Interface mutations in a minibinder against a Rhodococcus EthD domain-containing protein

A phenylalanine, set among alanines and glutamates on a mostly helical surface, was the most distinctive residue of the site on the target, an EthD domain-containing protein from Rhodococcus.

Target sequence: MHTLMVLYGRPDDHDAFRAYYRDTHLPIARKLPGVRAIRHTVDIAAAEGPTPFAAIFEADFDSAEEMFAALASPEGAAAQADVPHFATGGVQILHFEPTST

Starting sequence of the 92-residue minibinder: SEAERRRNAEEAEYTIRVLYLAFQAGGRELMERVLEKAMPVMSPGQQRALLEALEEKIRRPEGGPGAEEQAEMVRAAFRRFRELVEEDEANQ

All structures and outcomes were computed, with a prediction of the interface deciding each comparison in place of an experiment.

In the starting complex, binder helix 1 ran along the target from Phe68 to Gln80, while helix 2 faced target Glu65, Glu66, Phe68 and Ala69. The following loop and helix 3 reached target Pro74. Each candidate was made by mutating the best binder so far, termed the template, and was compared with it.

The first candidate carried K37A/M42E. Binder Lys37 had formed salt bridges with target Glu65 and Glu66 and touched Ala69, while binder Met42, in the loop, rested against target Pro74. Following these mutations, the complex showed impaired binding in the prediction. Both new side chains only grazed the target, and binder Gln46 lost target Pro74. Removing the salt bridges and placing a charge beside the proline were both plausible causes.

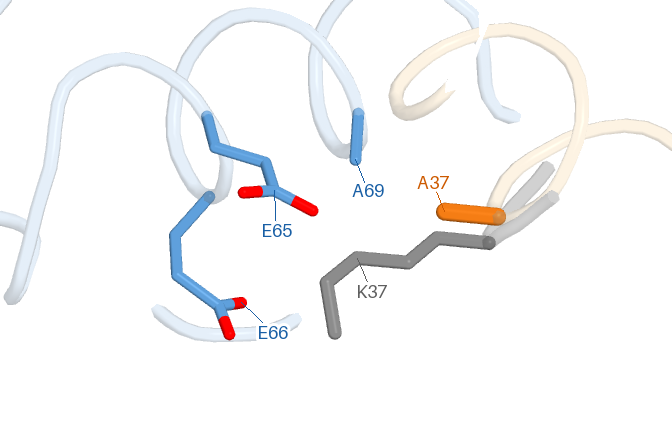
K37A with target Glu65, Glu66 and Ala69, showing the old side chain in gray, the new one in orange and target residues in blue. Throughout, dashed lines are the polar contacts of just the one model drawn; only those that persist from model to model count as bonds in the text.

L21H/K37H replaced the same salt-bridging lysine along with binder Leu21, which lay at the edge of target Phe68. Against the template, the pair was predicted to leave a far poorer binder. His21 remained peripheral, and His37 touched target Glu65 and Ala69 without salt bridges. Histidine, shorter and mostly neutral, probably could not stand in for lysine, although neither mutation was tested alone.

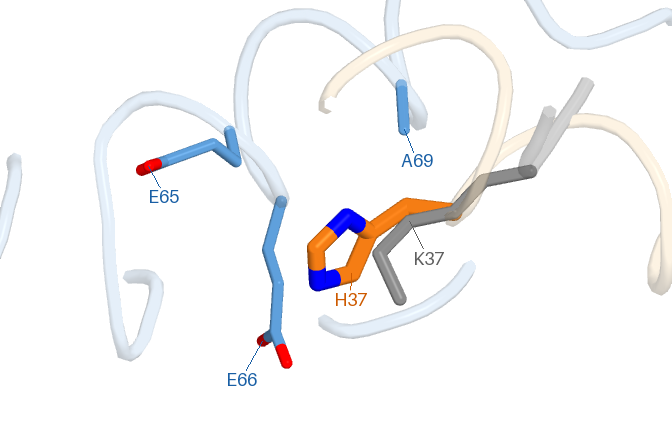
K37H with target Glu65, Glu66 and Ala69.

L30I altered a helix 2 leucine that lay against target Glu65 and Phe68. The binder with this mutation was expected to bind less avidly than the template. Ile30 made no consistent contact with the target, suggesting that branching next to the backbone gave the wrong shape to reach it.

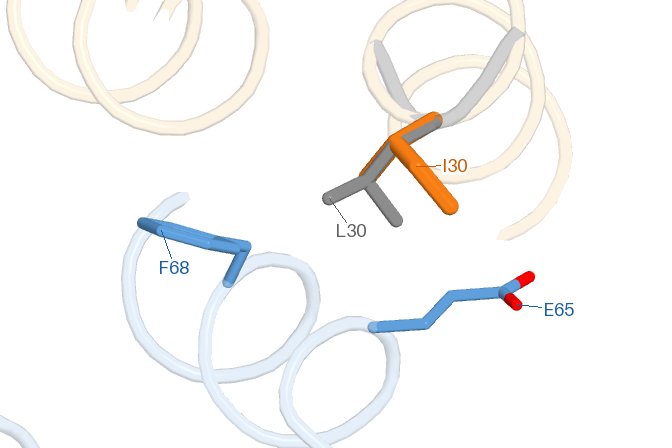
L30I with target Glu65 and Phe68.

Y14A/V18A shortened two side chains on helix 1. Binder Tyr14 had hydrogen-bonded to the backbone of target Leu71 and touched Gly76, Ala77 and Gln80, while binder Val18 had met target Leu71 and Ala72. Following the mutations, the modelled complex showed improved binding, and this candidate became the template. Ala14 retained target Ala77 and Gln80, Ala18 kept both partners, and binder Glu11 gained target Ala78. Less bulk may have let the helix settle more comfortably, despite the lost hydrogen bond.

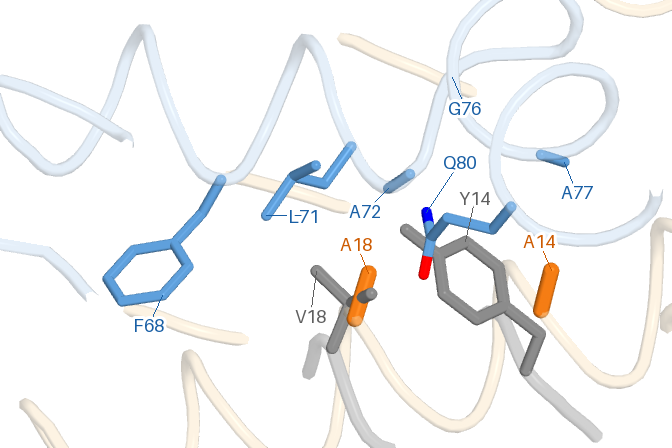
Y14A/V18A with target Leu71, Ala72, Gly76, Ala77 and Gln80.

L21W/V34M enlarged two binder residues that both touched target Phe68 in the new template. The combination was predicted to make a much poorer binder. Both kept that contact, with Trp21 also reaching target Ile93 and Met34 target Ala72. However, binder Ala18 lost target Ala72 and binder Lys37 lost its salt bridge to target Glu65, so the added bulk may have displaced neighboring contacts.

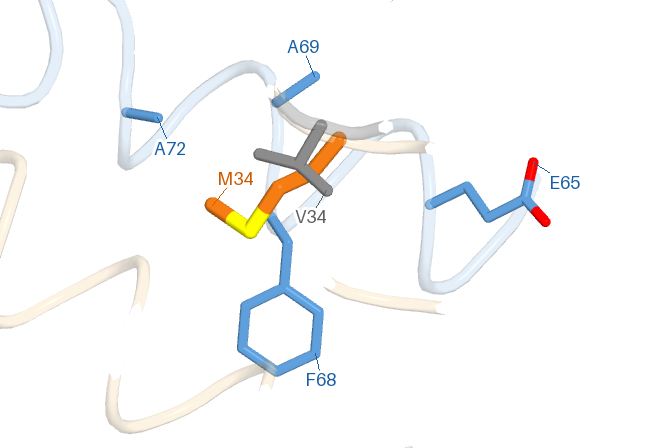
V34M with target Glu65, Phe68, Ala69 and Ala72.

L30V/R33Q changed binder Leu30, which contacted target Glu65 and Phe68, and binder Arg33, which formed a salt bridge with that glutamate. This candidate was expected to bind far less avidly than the template. Val30 kept only Phe68, and Gln33 scarcely reached Glu65. Binder Lys37 also lost its bridge to Glu65, and binder Ala38 parted from target Ala72. The acidic end of the site was probably left poorly matched.

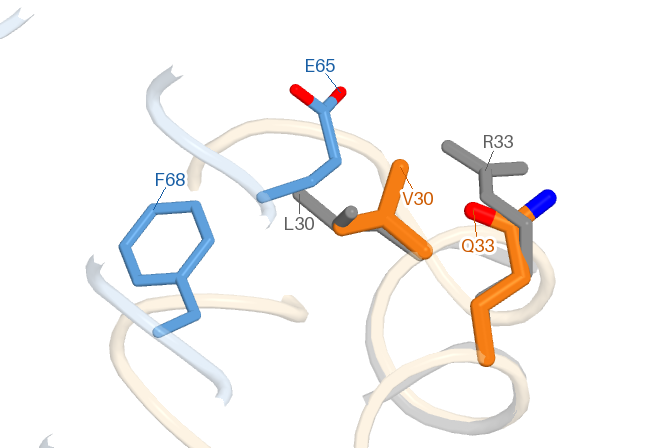
L30V/R33Q with target Glu65 and Phe68.

In E10I/V34M, binder Glu10 had only brushed target Ala81, whereas binder Val34 had rested on target Phe68. Following these mutations, predicted binding was severely impaired. The binder could not be placed reliably on the target, so no contacts were available to explain the result.

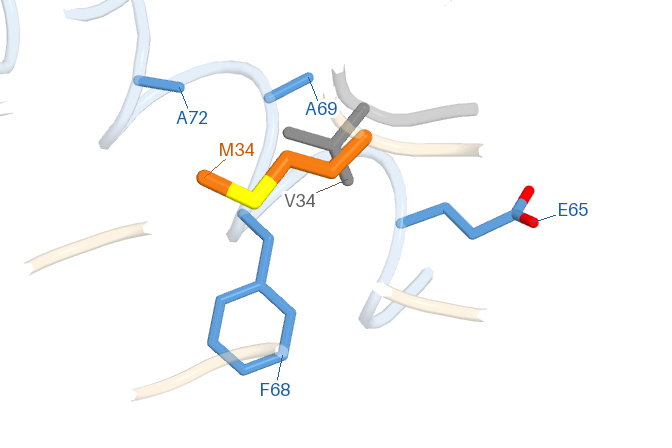
V34M with target Glu65, Phe68, Ala69 and Ala72.

V41R replaced a helix 2 valine that touched target Pro74. Against the template, it was predicted to give a better binder, and it was carried forward. Arg41 kept that contact, reached target Pro33 and formed a salt bridge with target Glu75. Its long aliphatic stem appeared to suit the prolines while delivering a positive charge to the glutamate.

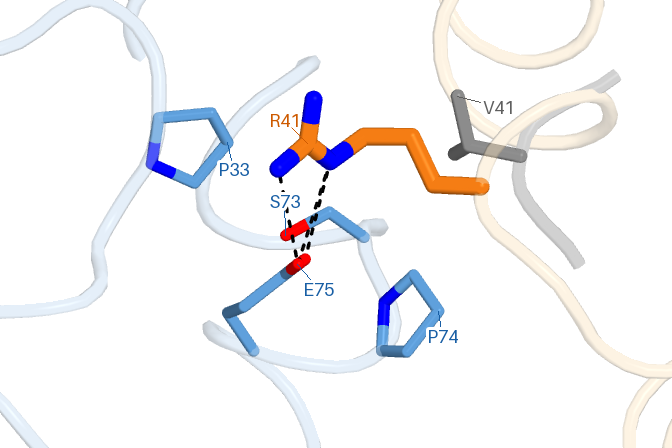
V41R with target Pro33, Ser73, Pro74 and Glu75.

A18V restored valine where binder Ala18 faced target Leu71 and Ala72. The resulting binder was expected to bind about as avidly as the template, which was retained. Val18 added target Phe68 while binder Leu21 lost it, possibly an even exchange. This tolerance hinted that the earlier gain from Y14A/V18A owed more to position 14.

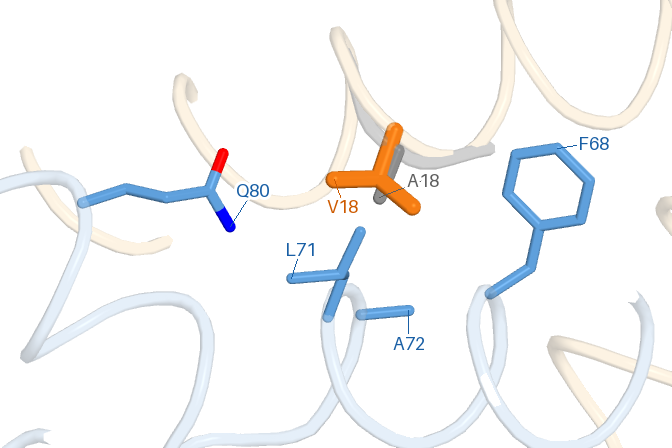
A18V with target Phe68, Leu71, Ala72 and Gln80.

A25G/A38H changed binder Ala25, beside target Phe68, and binder Ala38, beside target Ala72. Following the mutations, the complex showed greatly impaired binding in the model. Gly25 had no stable contact, while His38 hydrogen-bonded to the backbone of target Ala69 and touched Ala72 and Ser73. Binder Lys37 lost its bridge to target Glu65, and binder Arg41 and Met42 lost target Pro33 and Pro74, respectively. Histidine may have wedged the surfaces apart, and glycine may have loosened helix 1.

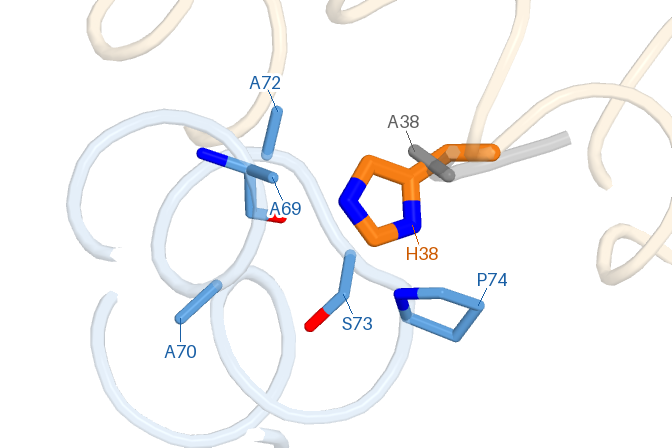
A38H with target Ala69, Ala72, Ser73 and Pro74.

E11W/M42L replaced binder Glu11, which lay along target Ala77 and Ala78, and binder Met42, which met target Pro74. Against the template, the pair was predicted to leave a poorer binder. Trp11 kept both alanines and added Pro74, which Leu42 also touched. The contacts did not explain the decline.

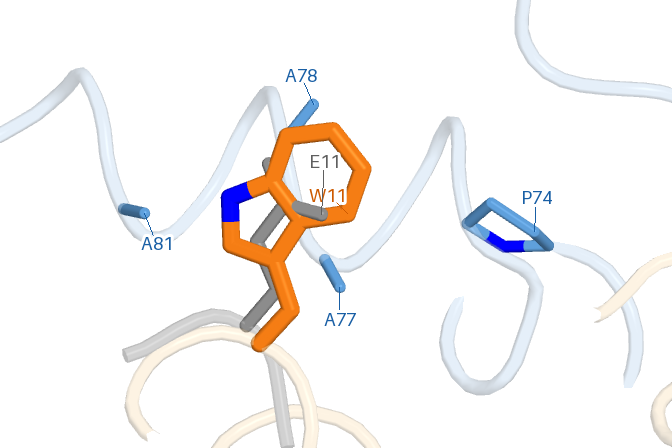
E11W with target Pro74, Ala77, Ala78 and Ala81.

T15I/A18V changed binder Thr15, which touched target Ala72 and hydrogen-bonded to its backbone, and binder Ala18, next to target Leu71 and Ala72. This candidate was expected to bind about as avidly as the template and was not adopted. Ile15 lost the hydrogen bond but added target Ala77, and Val18 again took over target Phe68 from binder Leu21. Extra nonpolar contact may have offset the missing bond.

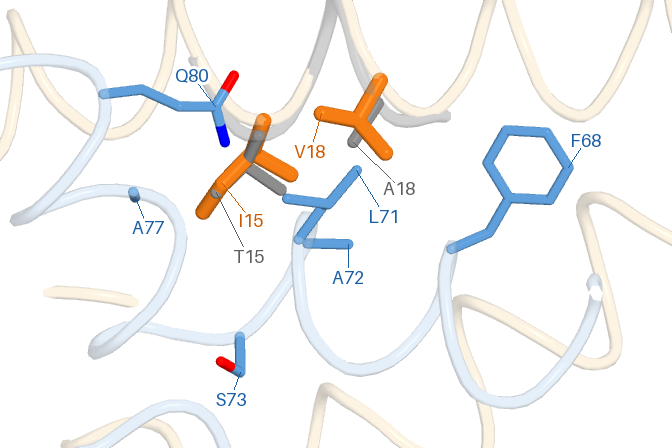
T15I/A18V with target Phe68, Leu71, Ala72 and Ala77.

E11D/M42L shortened the binder glutamate beside target Ala77 and Ala78 and replaced the methionine at target Pro74. Following these mutations, computed binding was impaired. Asp11 kept only Ala77, while Leu42 stayed on Pro74. Other contacts shifted in both directions: binder Arg17, for example, gained a hydrogen bond to target Gln80, while binder Ala14, Ala38 and Arg41 lost target Gln80, Ala72 and Pro74, respectively. M42L, shared with E11W/M42L, was a possible common cause but was not isolated.

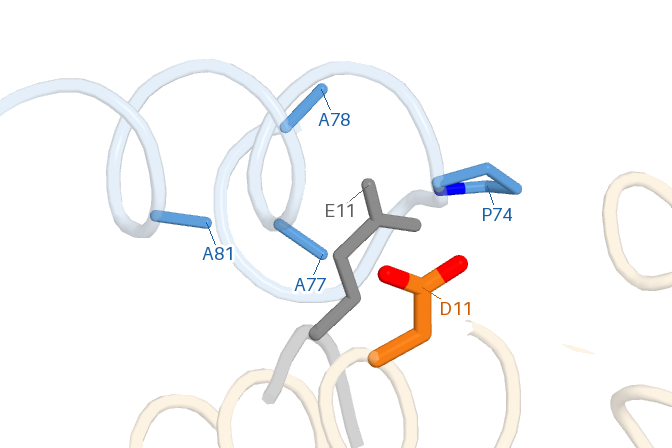
E11D with target Pro74, Ala77, Ala78 and Ala81.

L21Y introduced an aromatic ring where binder Leu21 met target Phe68. It was predicted to leave the binder essentially unchanged, and the template was kept. Tyr21 touched the same phenylalanine, so pairing the rings apparently offered no advantage over leucine.

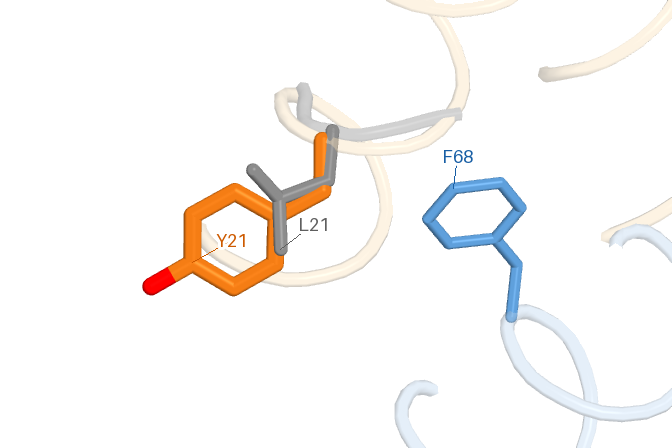
L21Y with target Phe68.

A14Y/R41Y replaced binder Ala14, which touched target Ala77 and Gln80, and binder Arg41, which engaged target Pro33, Pro74 and Glu75. The binder with both tyrosines was expected to bind about as avidly as the template, which stayed in place. Tyr14 added target Ala81 without regaining its original hydrogen bond. Tyr41 lost the salt bridge but covered both prolines and target Ser73. Broader contact may have compensated for the charge, although the two effects could not be separated.

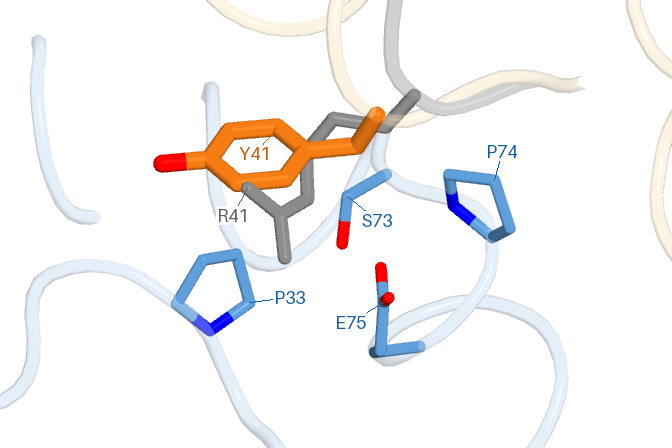
R41Y with target Pro33, Ser73, Pro74 and Glu75.

A38E/R41W altered binder Ala38, opposite target Ala72, and the same arginine at the target prolines and Glu75. Following the mutations, the predicted complex showed impaired binding. Glu38 touched target Ala69, Ala72 and Ser73, but Trp41 retained only Pro74. Binder Thr15 lost its hydrogen bond, and binder Arg33 and Lys37 loosened their hold on target Glu65. Crowding at position 38, or added negative charge near an acidic surface, may have contributed.

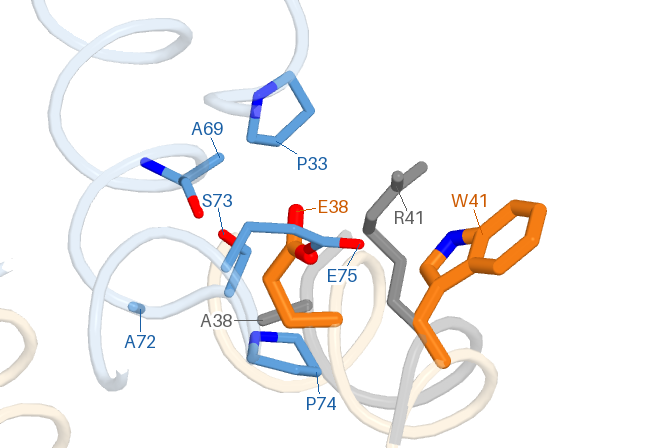
A38E/R41W with target Pro33, Ala69, Ala72, Ser73, Pro74 and Glu75.

T15L/R33K changed the binder threonine hydrogen-bonded to target Ala72 and the binder arginine paired with target Glu65. Against the template, this was predicted to yield a far poorer binder. Leu15 touched Ala72 without the bond, Lys33 hardly reached Glu65, and binder Gln46 lost target Pro74. Positive charge alone seemed insufficient to keep the salt bridge, though either mutation could have driven the decline.

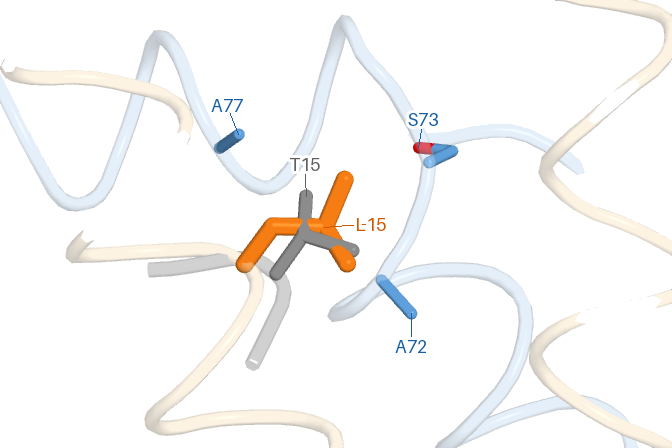
T15L with target Ala72, Ser73 and Ala77.

R41W alone replaced the binder arginine that lay against target Pro33 and Pro74 and paired with Glu75. This candidate was expected to bind less avidly than the template. Trp41 kept both prolines but lost the salt bridge. Unlike tyrosine, it did not add target Ser73, which may have left that loss uncompensated.

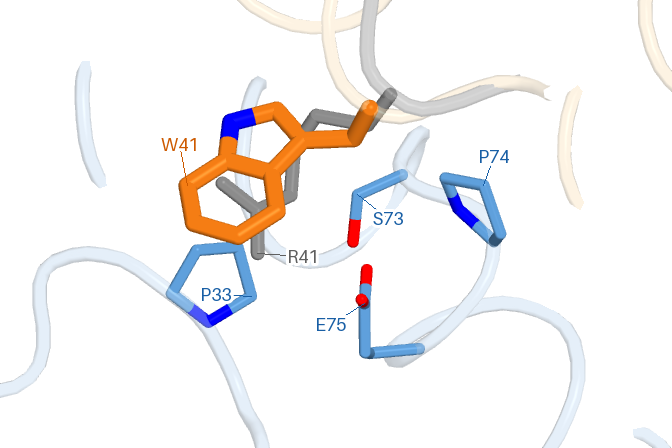
R41W with target Pro33, Ser73, Pro74 and Glu75.

The best design overall carried Y14A/V18A/V41R. It had a confidently modelled interface and was predicted to bind far better than the starting design.

Final sequence: SEAERRRNAEEAEATIRALYLAFQAGGRELMERVLEKAMPRMSPGQQRALLEALEEKIRRPEGGPGAEEQAEMVRAAFRRFRELVEEDEANQ

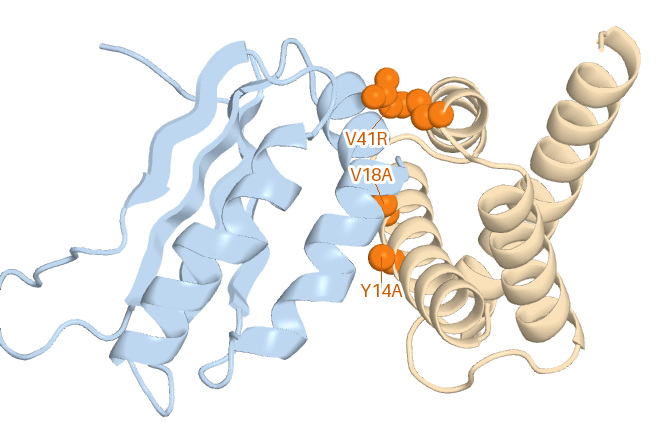
The final complex, with the target in pale blue, the binder in pale orange and the Y14A/V18A/V41R side chains as orange spheres.

Taken together, the predictions favored a binder that surrounded target Phe68 with nonpolar side chains, here Leu21, Ala22, Ala25, Leu30 and Val34. Position 30 preferred leucine even to isoleucine, whereas position 21 also accepted tyrosine. Long basic side chains were favored at both acidic ends of the site, with binder Arg33 and Lys37 facing target Glu65 and Glu66, and binder Arg41 reaching past the prolines to target Glu75. Tyrosine at position 41 was tolerated in combination with A14Y.

Across the alanine-rich middle of the site, the predictions favored compact binder residues, namely Ala14, Thr15, Ala18 and Ala38, although valine fitted at position 18, and Ile15 and Tyr14 were each tolerated in a double mutant. Binder Glu11 beside target Ala77 and Ala78, and binder Met42 and Gln46 at target Pro74, completed the interface. The predictions argued against tryptophan at position 41 and, on the evidence of paired mutations only, against replacing Glu11, Arg33, Lys37 or Met42 or enlarging positions 34 and 38.